The target was an HTH luxR-type domain-containing protein from Cytophagales.

Target sequence: MKTLDYSSLMDHKIRRIIRQEEFRLSHIKHFQKLTPREKEIIELVIEGLSNKEIGEMLFISRCTVEQHRKNINRKLSIRNAMQLYSYALAFDLI

Starting nanobody, numbered sequentially along the chain: QVQLVESGGGLVQAEGSLRLSCLVSGDIFSTSTLGWYRQAPGKQREFVARIYRAGGILYADSVRGRFTISKDNSKKTLYLQMGSLQPEDTAVYYCRLLNENIYWGQGTQVTVSS

Co-folded model of the target and the binder:
């Protein structure tokens, strides 16, 4: 059984924390390009509402919601819901 | 500077009621999305209720039908009327304001005894 070097494990944890903080810092600029409306839509998407339900909640059309979601995906450079959820967790939208 | 100050927490018996208030300093109250969140000891903070600036209201499933969110723009105050309280509702309750930035209050403790 191989004994793990505690000093080496700590170095790996520290590097992971630094990379995570660098990730947040590089993504905060993208997040800050979101409008308040786009942030509202992200919250509703994460809560599981359909585009129609989001439109009813915000008093906008389903088509307008779809356009906002395309803009969000473009601004954040994301392609799927898991990436969106990770963004929402990182920036306190949930 | 924007500040959010919660009040109205306390100790209440199961099936009781409380009303929380959140006073917001600043001109952005009526044009922002407002919400209540809570954090029980040892758990992640969770969404409770939101009122969007356009007027739509969303509740977490765990509180739907028991809690009512409302606001008074003239008093710059957000409310949470909590009814049928249960021990699992015990938490620190936070007010949140969302516009270009996200602002949090310091929290108010709600404790529901059985």
């Amino acid at each position: 059984m191989k004994t793990l070097d505690y000093s080496s494990l700590m170095d790996h944890k520290i590097r992971r924390i630094i990379r995570q903080e660098e990730f947040r810092l590089s993504h905060i600029k993208h997040f800050q390009k979101l409008t308040p409306r786009e942030k509202e839509i992200i919250e509703l998407v994460i809560e599981g509402l359909s585009n129609k339900e989001i439109g009813e909640m915000l008093f906008i059309s389903r088509c307008t919601v779809e356009q906002h979601r395309k803009n969000i995906n473009r601004k954040l450079s994301i392609r799927n819901a898991m990436q969106l959820y990770s963004y929402a967790l990182a920036f306190d939208l949930i | 500077q924007v500040q959010l100050v919660e009040s109205g927490g306390g100790l209440v018996q199961a099936e009781g009621s409380l009303r929380l208030s959140c006073l917001v300093s600043g001109d952005i109250f009526s044009t922002s999305t407002l919400g209540w969140y809570r954090q029980a000891p040892g758990k992640q903070r969770e969404f409770v209720a939101r009122i969007y600036r356009a007027g739509g209201i969303l509740y977490a499933d765990s509180v739907r039908g028991r809690f009512t969110i409302s606001k008074d723009n003239s008093k710059k105050t957000l409310y949470l009327q909590m009814g049928s309280l249960q021990p699992e509702d015990t938490a620190v309750y936070y007010c949140r304001l969302l516009n270009e930035n996200i602002y949090w209050g310091q929290g108010t403790q709600v404790t529901v005894s059985s």

All structures and changes in binding described here were computed from modelled interfaces, and none was measured.

The first mutant, N to S at position 99 with E to W at position 100, was predicted to be beneficial. In CDR3, S99 gained a backbone hydrogen bond to target K39. W100 kept the backbone bond to K39 and extended its contact from target P36 to L34 and T35, a loop that may suit a broad ring. Both edits entered the baseline, with their shares of the gain unresolved.

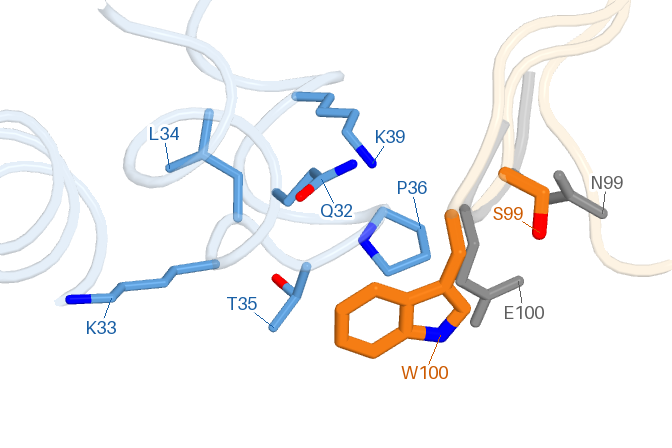
E to W at 100 and N to S at 99 near target L34, T35, P36 and K39, with old side chains gray, new ones orange and target residues blue. Throughout, dashed lines are the polar contacts of just the one model drawn; the text counts only contacts that most of the models share.

R to T at position 96 with S to G at position 99 was predicted to be strongly deleterious. R96 had formed a salt bridge with target E43 and a hydrogen bond to the D92 backbone, whereas the short, uncharged T96 held no stable contact. The nanobody shifted pose, and G99 bonded to target R19 instead of K39.

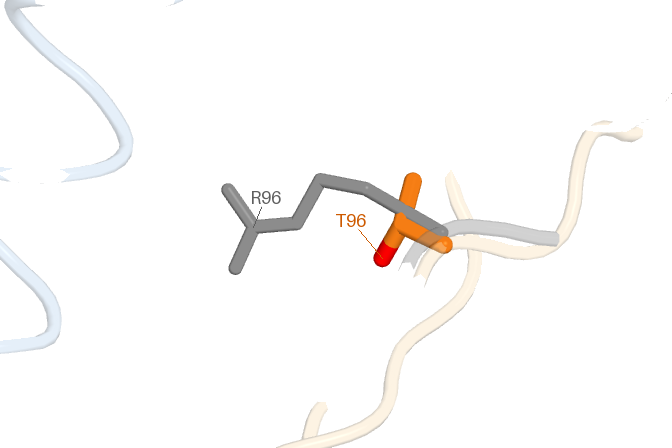
R to T at 96, with the old binder laid onto the new pose.

Two CDR2 edits, R to Y at position 50 and Y to F at position 52, gave a strongly deleterious prediction. No reliable pose emerged. R50 had bridged target E43 and E47, which an uncharged tyrosine cannot do, while Y52 had rested against target E40, L44, M57 and L58.

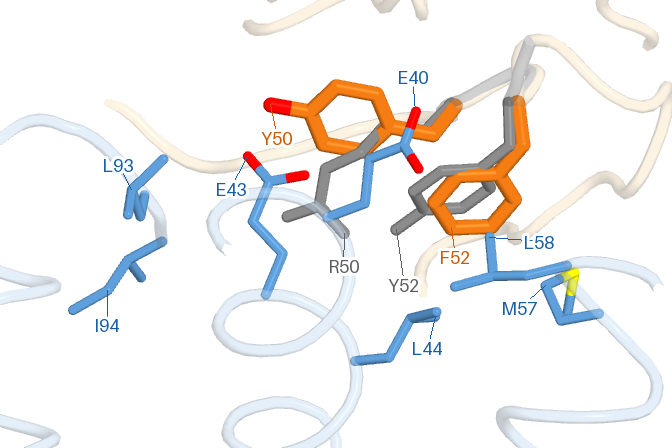
R to Y at 50 and Y to F at 52, overlaid on the earlier pose near target E40, E43, L44 and M57.

R to N at position 50, again with Y to F at position 52, was also predicted to be strongly deleterious. The model could not place this mutant with confidence either. A small polar residue apparently did not replace the charge, although the shared loss of the Y52 hydroxyl might have contributed.

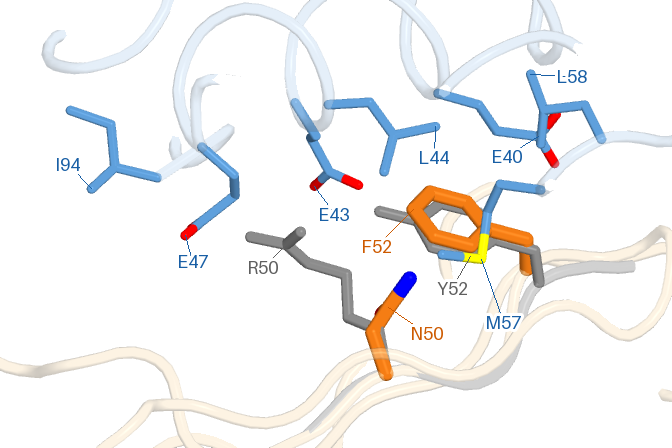
R to N at 50 and Y to F at 52, overlaid on the earlier pose near target E40, E43 and E47.

The mutant carrying A to E at position 54 and W to F at position 100 was predicted to be neutral. E54 stayed against target L58 and F59 and added a salt bridge to R37. F100 retained target P36 and K39 but lost L34 and T35. Gain and loss may have cancelled, and the baseline stood.

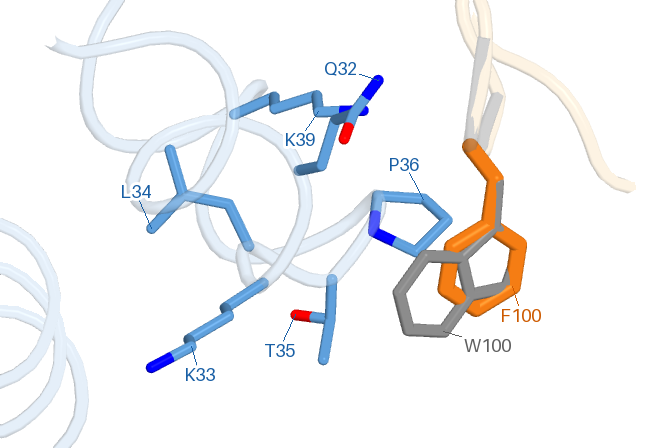
W to F at 100 beside target L34, T35 and P36.

For S to D at position 99 with W to E at position 100, the prediction was deleterious. D99 lost the backbone bond to target K39, and E100 gave up target L34 and T35. Neither acid formed a salt bridge with the nearby lysine to compensate.

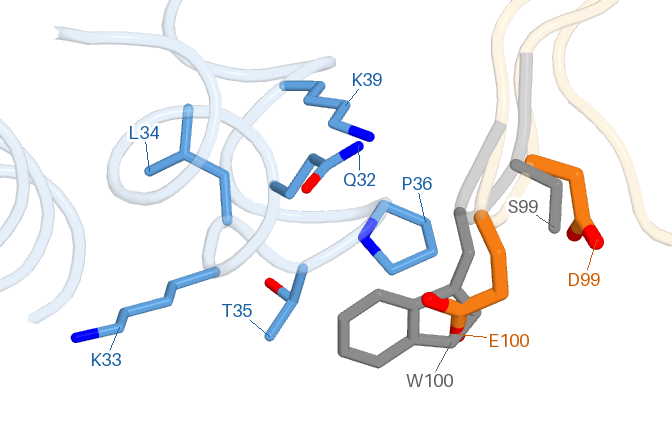
S to D at 99 and W to E at 100 near target T35, P36 and K39.

Y to T at position 52 was predicted to be strongly deleterious on its own. Threonine reached target M57 and L58 but no longer E40 or L44, and binder L58 lost its contact with target M57. A large ring seemed necessary to span this partly hydrophobic patch.

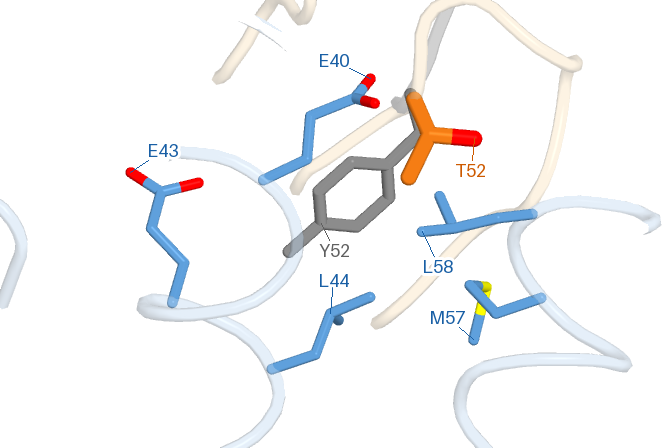
Y to T at 52 among target E40, L44, M57 and L58.

I to L at position 57 with W to Y at position 100 came out as deleterious in the prediction. Either residue at binder position 57 only grazed target M57. Y100 kept target T35, P36 and K39 but missed L34, and binder A54 lost target L58. Reduced packing was a plausible cause, though neither edit was isolated.

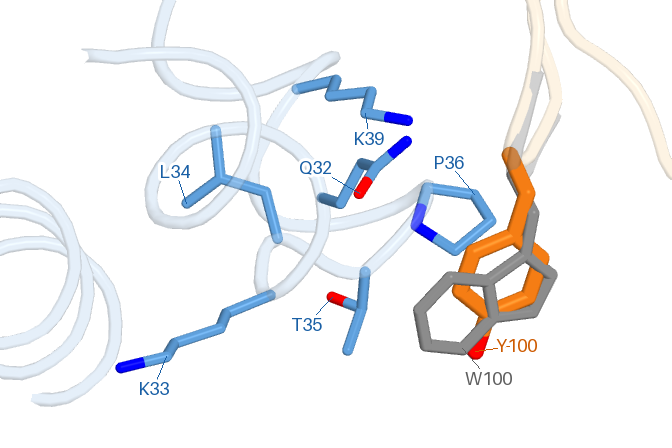
W to Y at 100 beside target L34, T35 and P36.

A to H at position 54 together with L to H at position 98 was predicted to be strongly deleterious. The pose became uncertain. A54 had lain against target L58 and F59, and L98 against target K39 and E40. A polar, rigid ring may have fitted poorly at one or both sites.

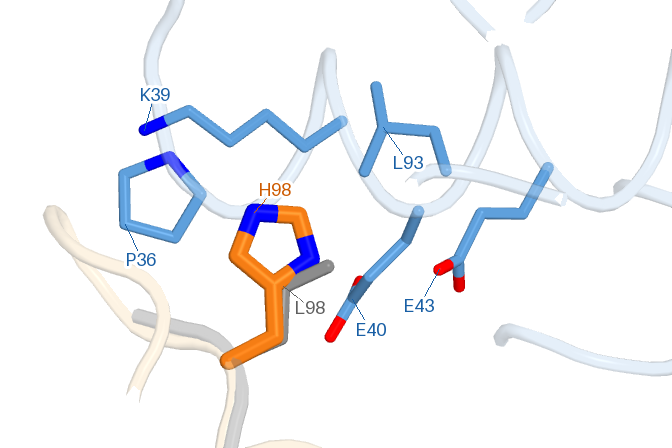
L to H at 98, overlaid on the earlier pose near target P36, K39 and E40.

L to R at position 58 with R to K at position 96 was predicted to be beneficial. In CDR2, R58 turned a simple contact with target E47 into a salt bridge, kept M57 and reached L49. Arginine seemed suited to an acid flanked by hydrophobic residues. K96 preserved the bridge to target E43 and traded the D92 backbone bond for one to L93, against which it also nestled. Binder Y37 and L98 gained contacts with target E43, and L98 with P36, while A54 lost target L58. The pair joined the baseline.

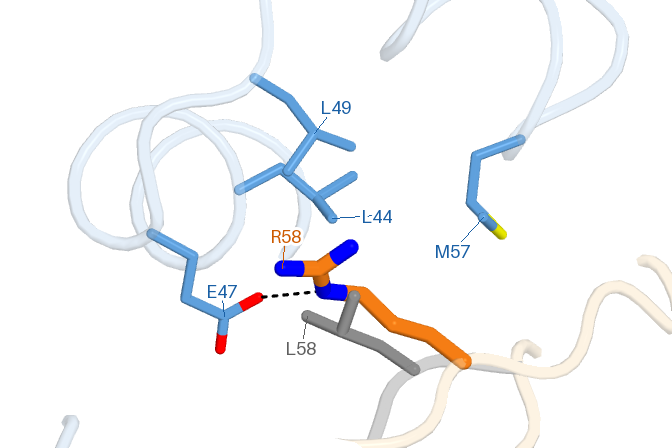
L to R at 58 near target E47, L49 and M57.

A strongly deleterious prediction followed for G to K at position 56 with L to R at position 98. No dependable pose was found. G56 had only brushed target M57 and F59, whereas L98 had sat against target P36, K39 and E43. Placing a positive charge beside K39 was one possible cause.

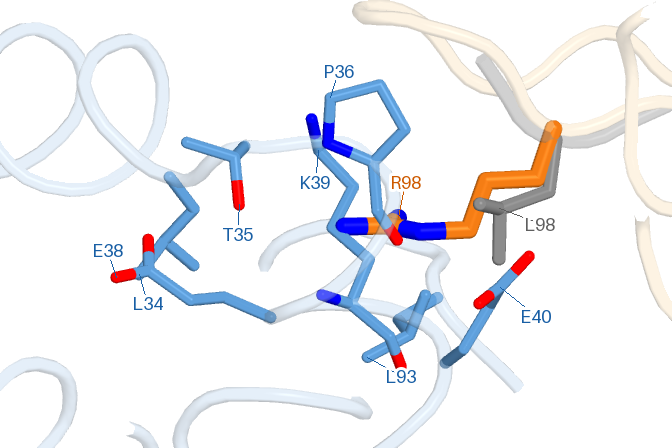
L to R at 98, overlaid on the earlier pose near target P36, K39 and E40.

The single edit I to N at position 102 was predicted to be strongly deleterious. This CDR3 isoleucine had fitted against target F31, K39 and L93. Asparagine instead bonded to the backbone of target F91 and D92, and the binder's Y37 bond to E43 and R53 bridge to E40 disappeared. New hydrogen bonds apparently could not replace the hydrophobic fit.

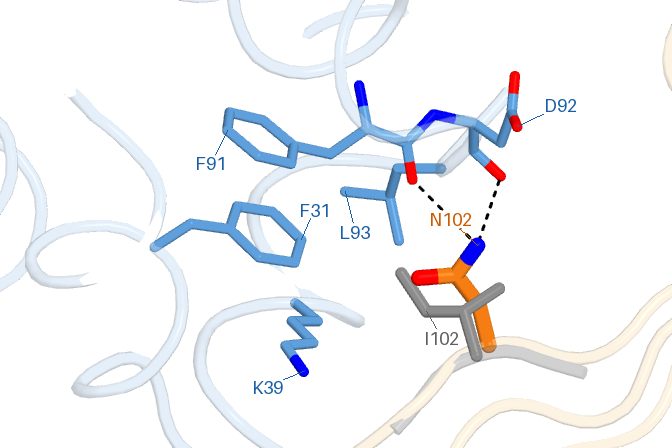
I to N at 102 among target F31, K39, F91, D92 and L93.

G to W at position 55 with K to R at position 96 was predicted to be strongly deleterious. Neither residue at 55 engaged the target steadily. R96 kept target E43 but lost L93, and binder F47, R53 and R58 lost contacts with target E47, E40 and L49, respectively. Since earlier baselines had accommodated R96, the bulky W55 may have disturbed CDR2, but it was not tested alone.

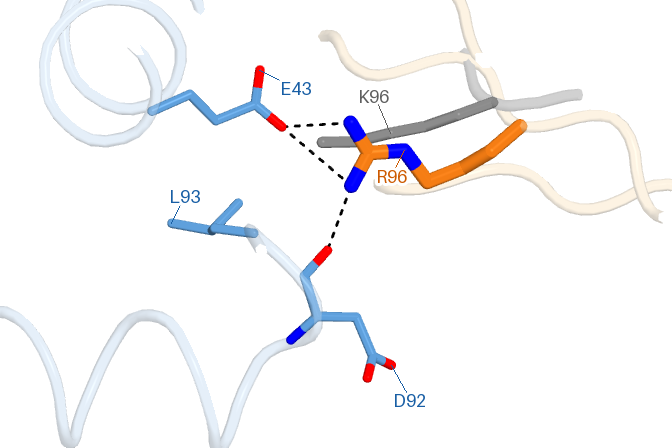
K to R at 96 near target E43, D92 and L93.

The prediction was neutral for A to N at position 54 with S to E at position 99. N54 kept target F59 and added a hydrogen bond to the target L58 backbone. E99 lost the bond to target K39, and binder L98 lost E43. These effects may have balanced, and neither edit was kept.

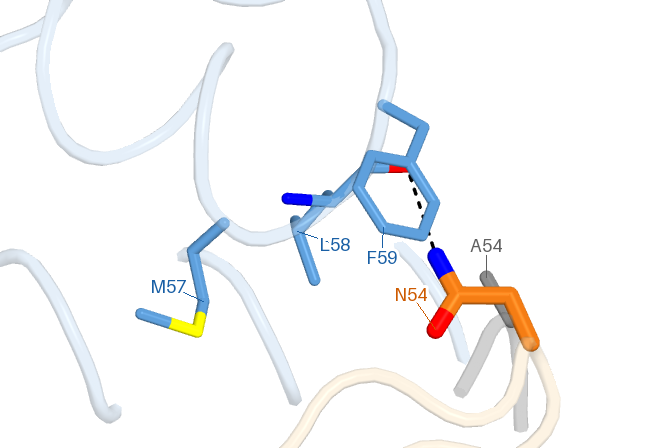
A to N at 54 beside target M57, L58 and F59.

S to G at position 99, made alone, was predicted to be neutral and was not adopted. The bond to target K39 survived, as a backbone bond can without a side chain. Binder L98 shifted from target P36 and E43 to E40, and W100 lost L34. This tolerance suggested that T96 had driven the earlier loss when paired with G99, although the baseline had since changed.

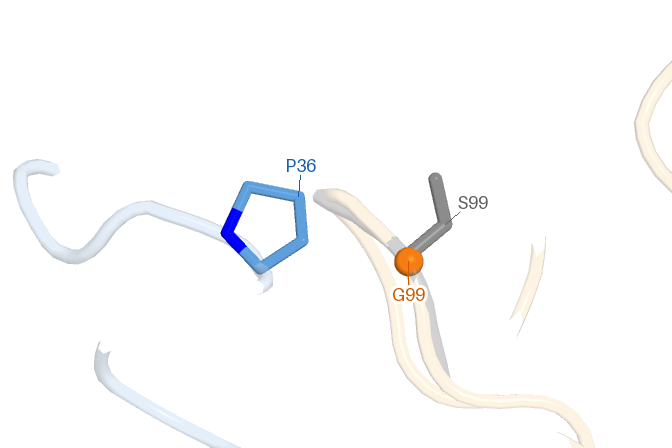
S to G at 99 near target P36.

R to F at position 50 was predicted to be strongly deleterious by itself. Without the salt bridges to target E43 and E47, the nanobody had no well-defined pose. Y52 was intact here, so losing the arginine could also account for the earlier results with Y50 and N50.

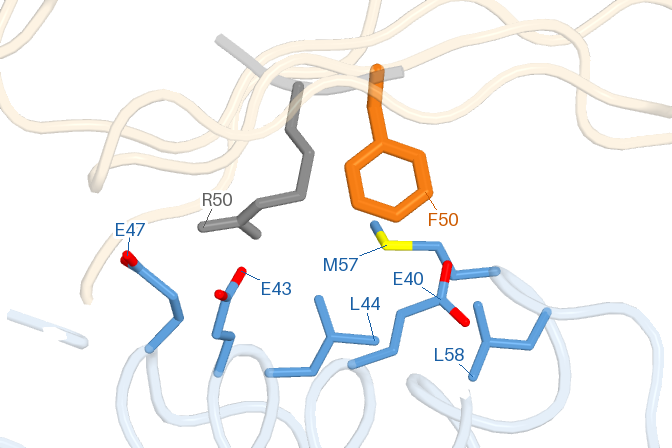
R to F at 50, overlaid on the earlier pose near target E43 and E47.

G to N at position 56 was predicted to be beneficial. Where glycine had made only glancing contact, asparagine hydrogen-bonded to the target M57 backbone and lay against F59. This apparently outweighed the contact lost between binder Y52 and target L44, and the edit entered the baseline.

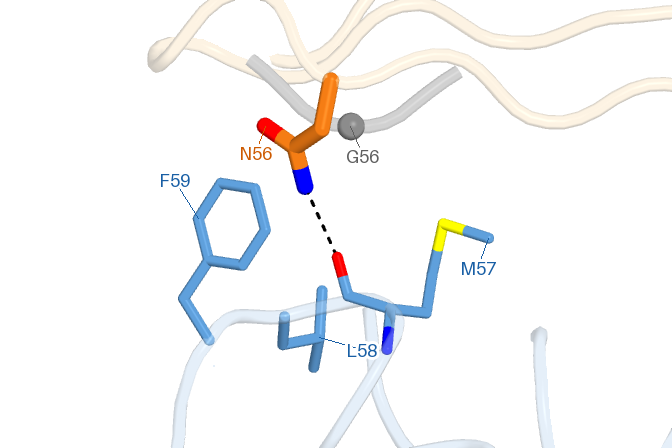
G to N at 56 beside target M57, L58 and F59.

That mutant was the best overall, with a confidently modelled interface and a large predicted improvement over the start. It carried N56, R58, K96, S99 and W100.

Final sequence: QVQLVESGGGLVQAEGSLRLSCLVSGDIFSTSTLGWYRQAPGKQREFVARIYRAGNIRYADSVRGRFTISKDNSKKTLYLQMGSLQPEDTAVYYCKLLSWNIYWGQGTQVTVSS

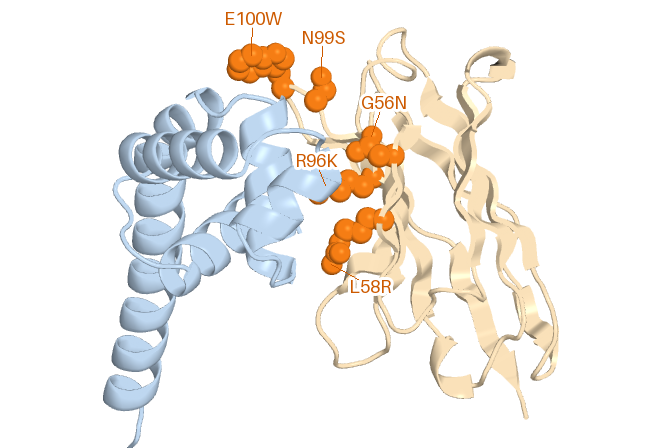
The final complex, with the target pale blue, the binder pale orange and the changed side chains as orange spheres.

The predictions favored positive charge facing target E43 and E47, supplied by binder R50, K96 and R58, although the last two were only gained together. They favored a large aromatic at binder 52 against target M57 and L58, a hydrophobic residue at 102 against F31 and L93, and asparagine at 56 to bond with the M57 backbone. With less certainty, they preferred leucine at binder 98 and tryptophan at 100 along target L34 to K39. Binder positions 54 and 99 tolerated several substitutions. The clearest things to avoid were removing the charge at 50, shrinking 52 and making 102 polar. Paired edits also cautioned against an uncharged 96, histidine or arginine at 98, tryptophan at 55 and acids at both 99 and 100.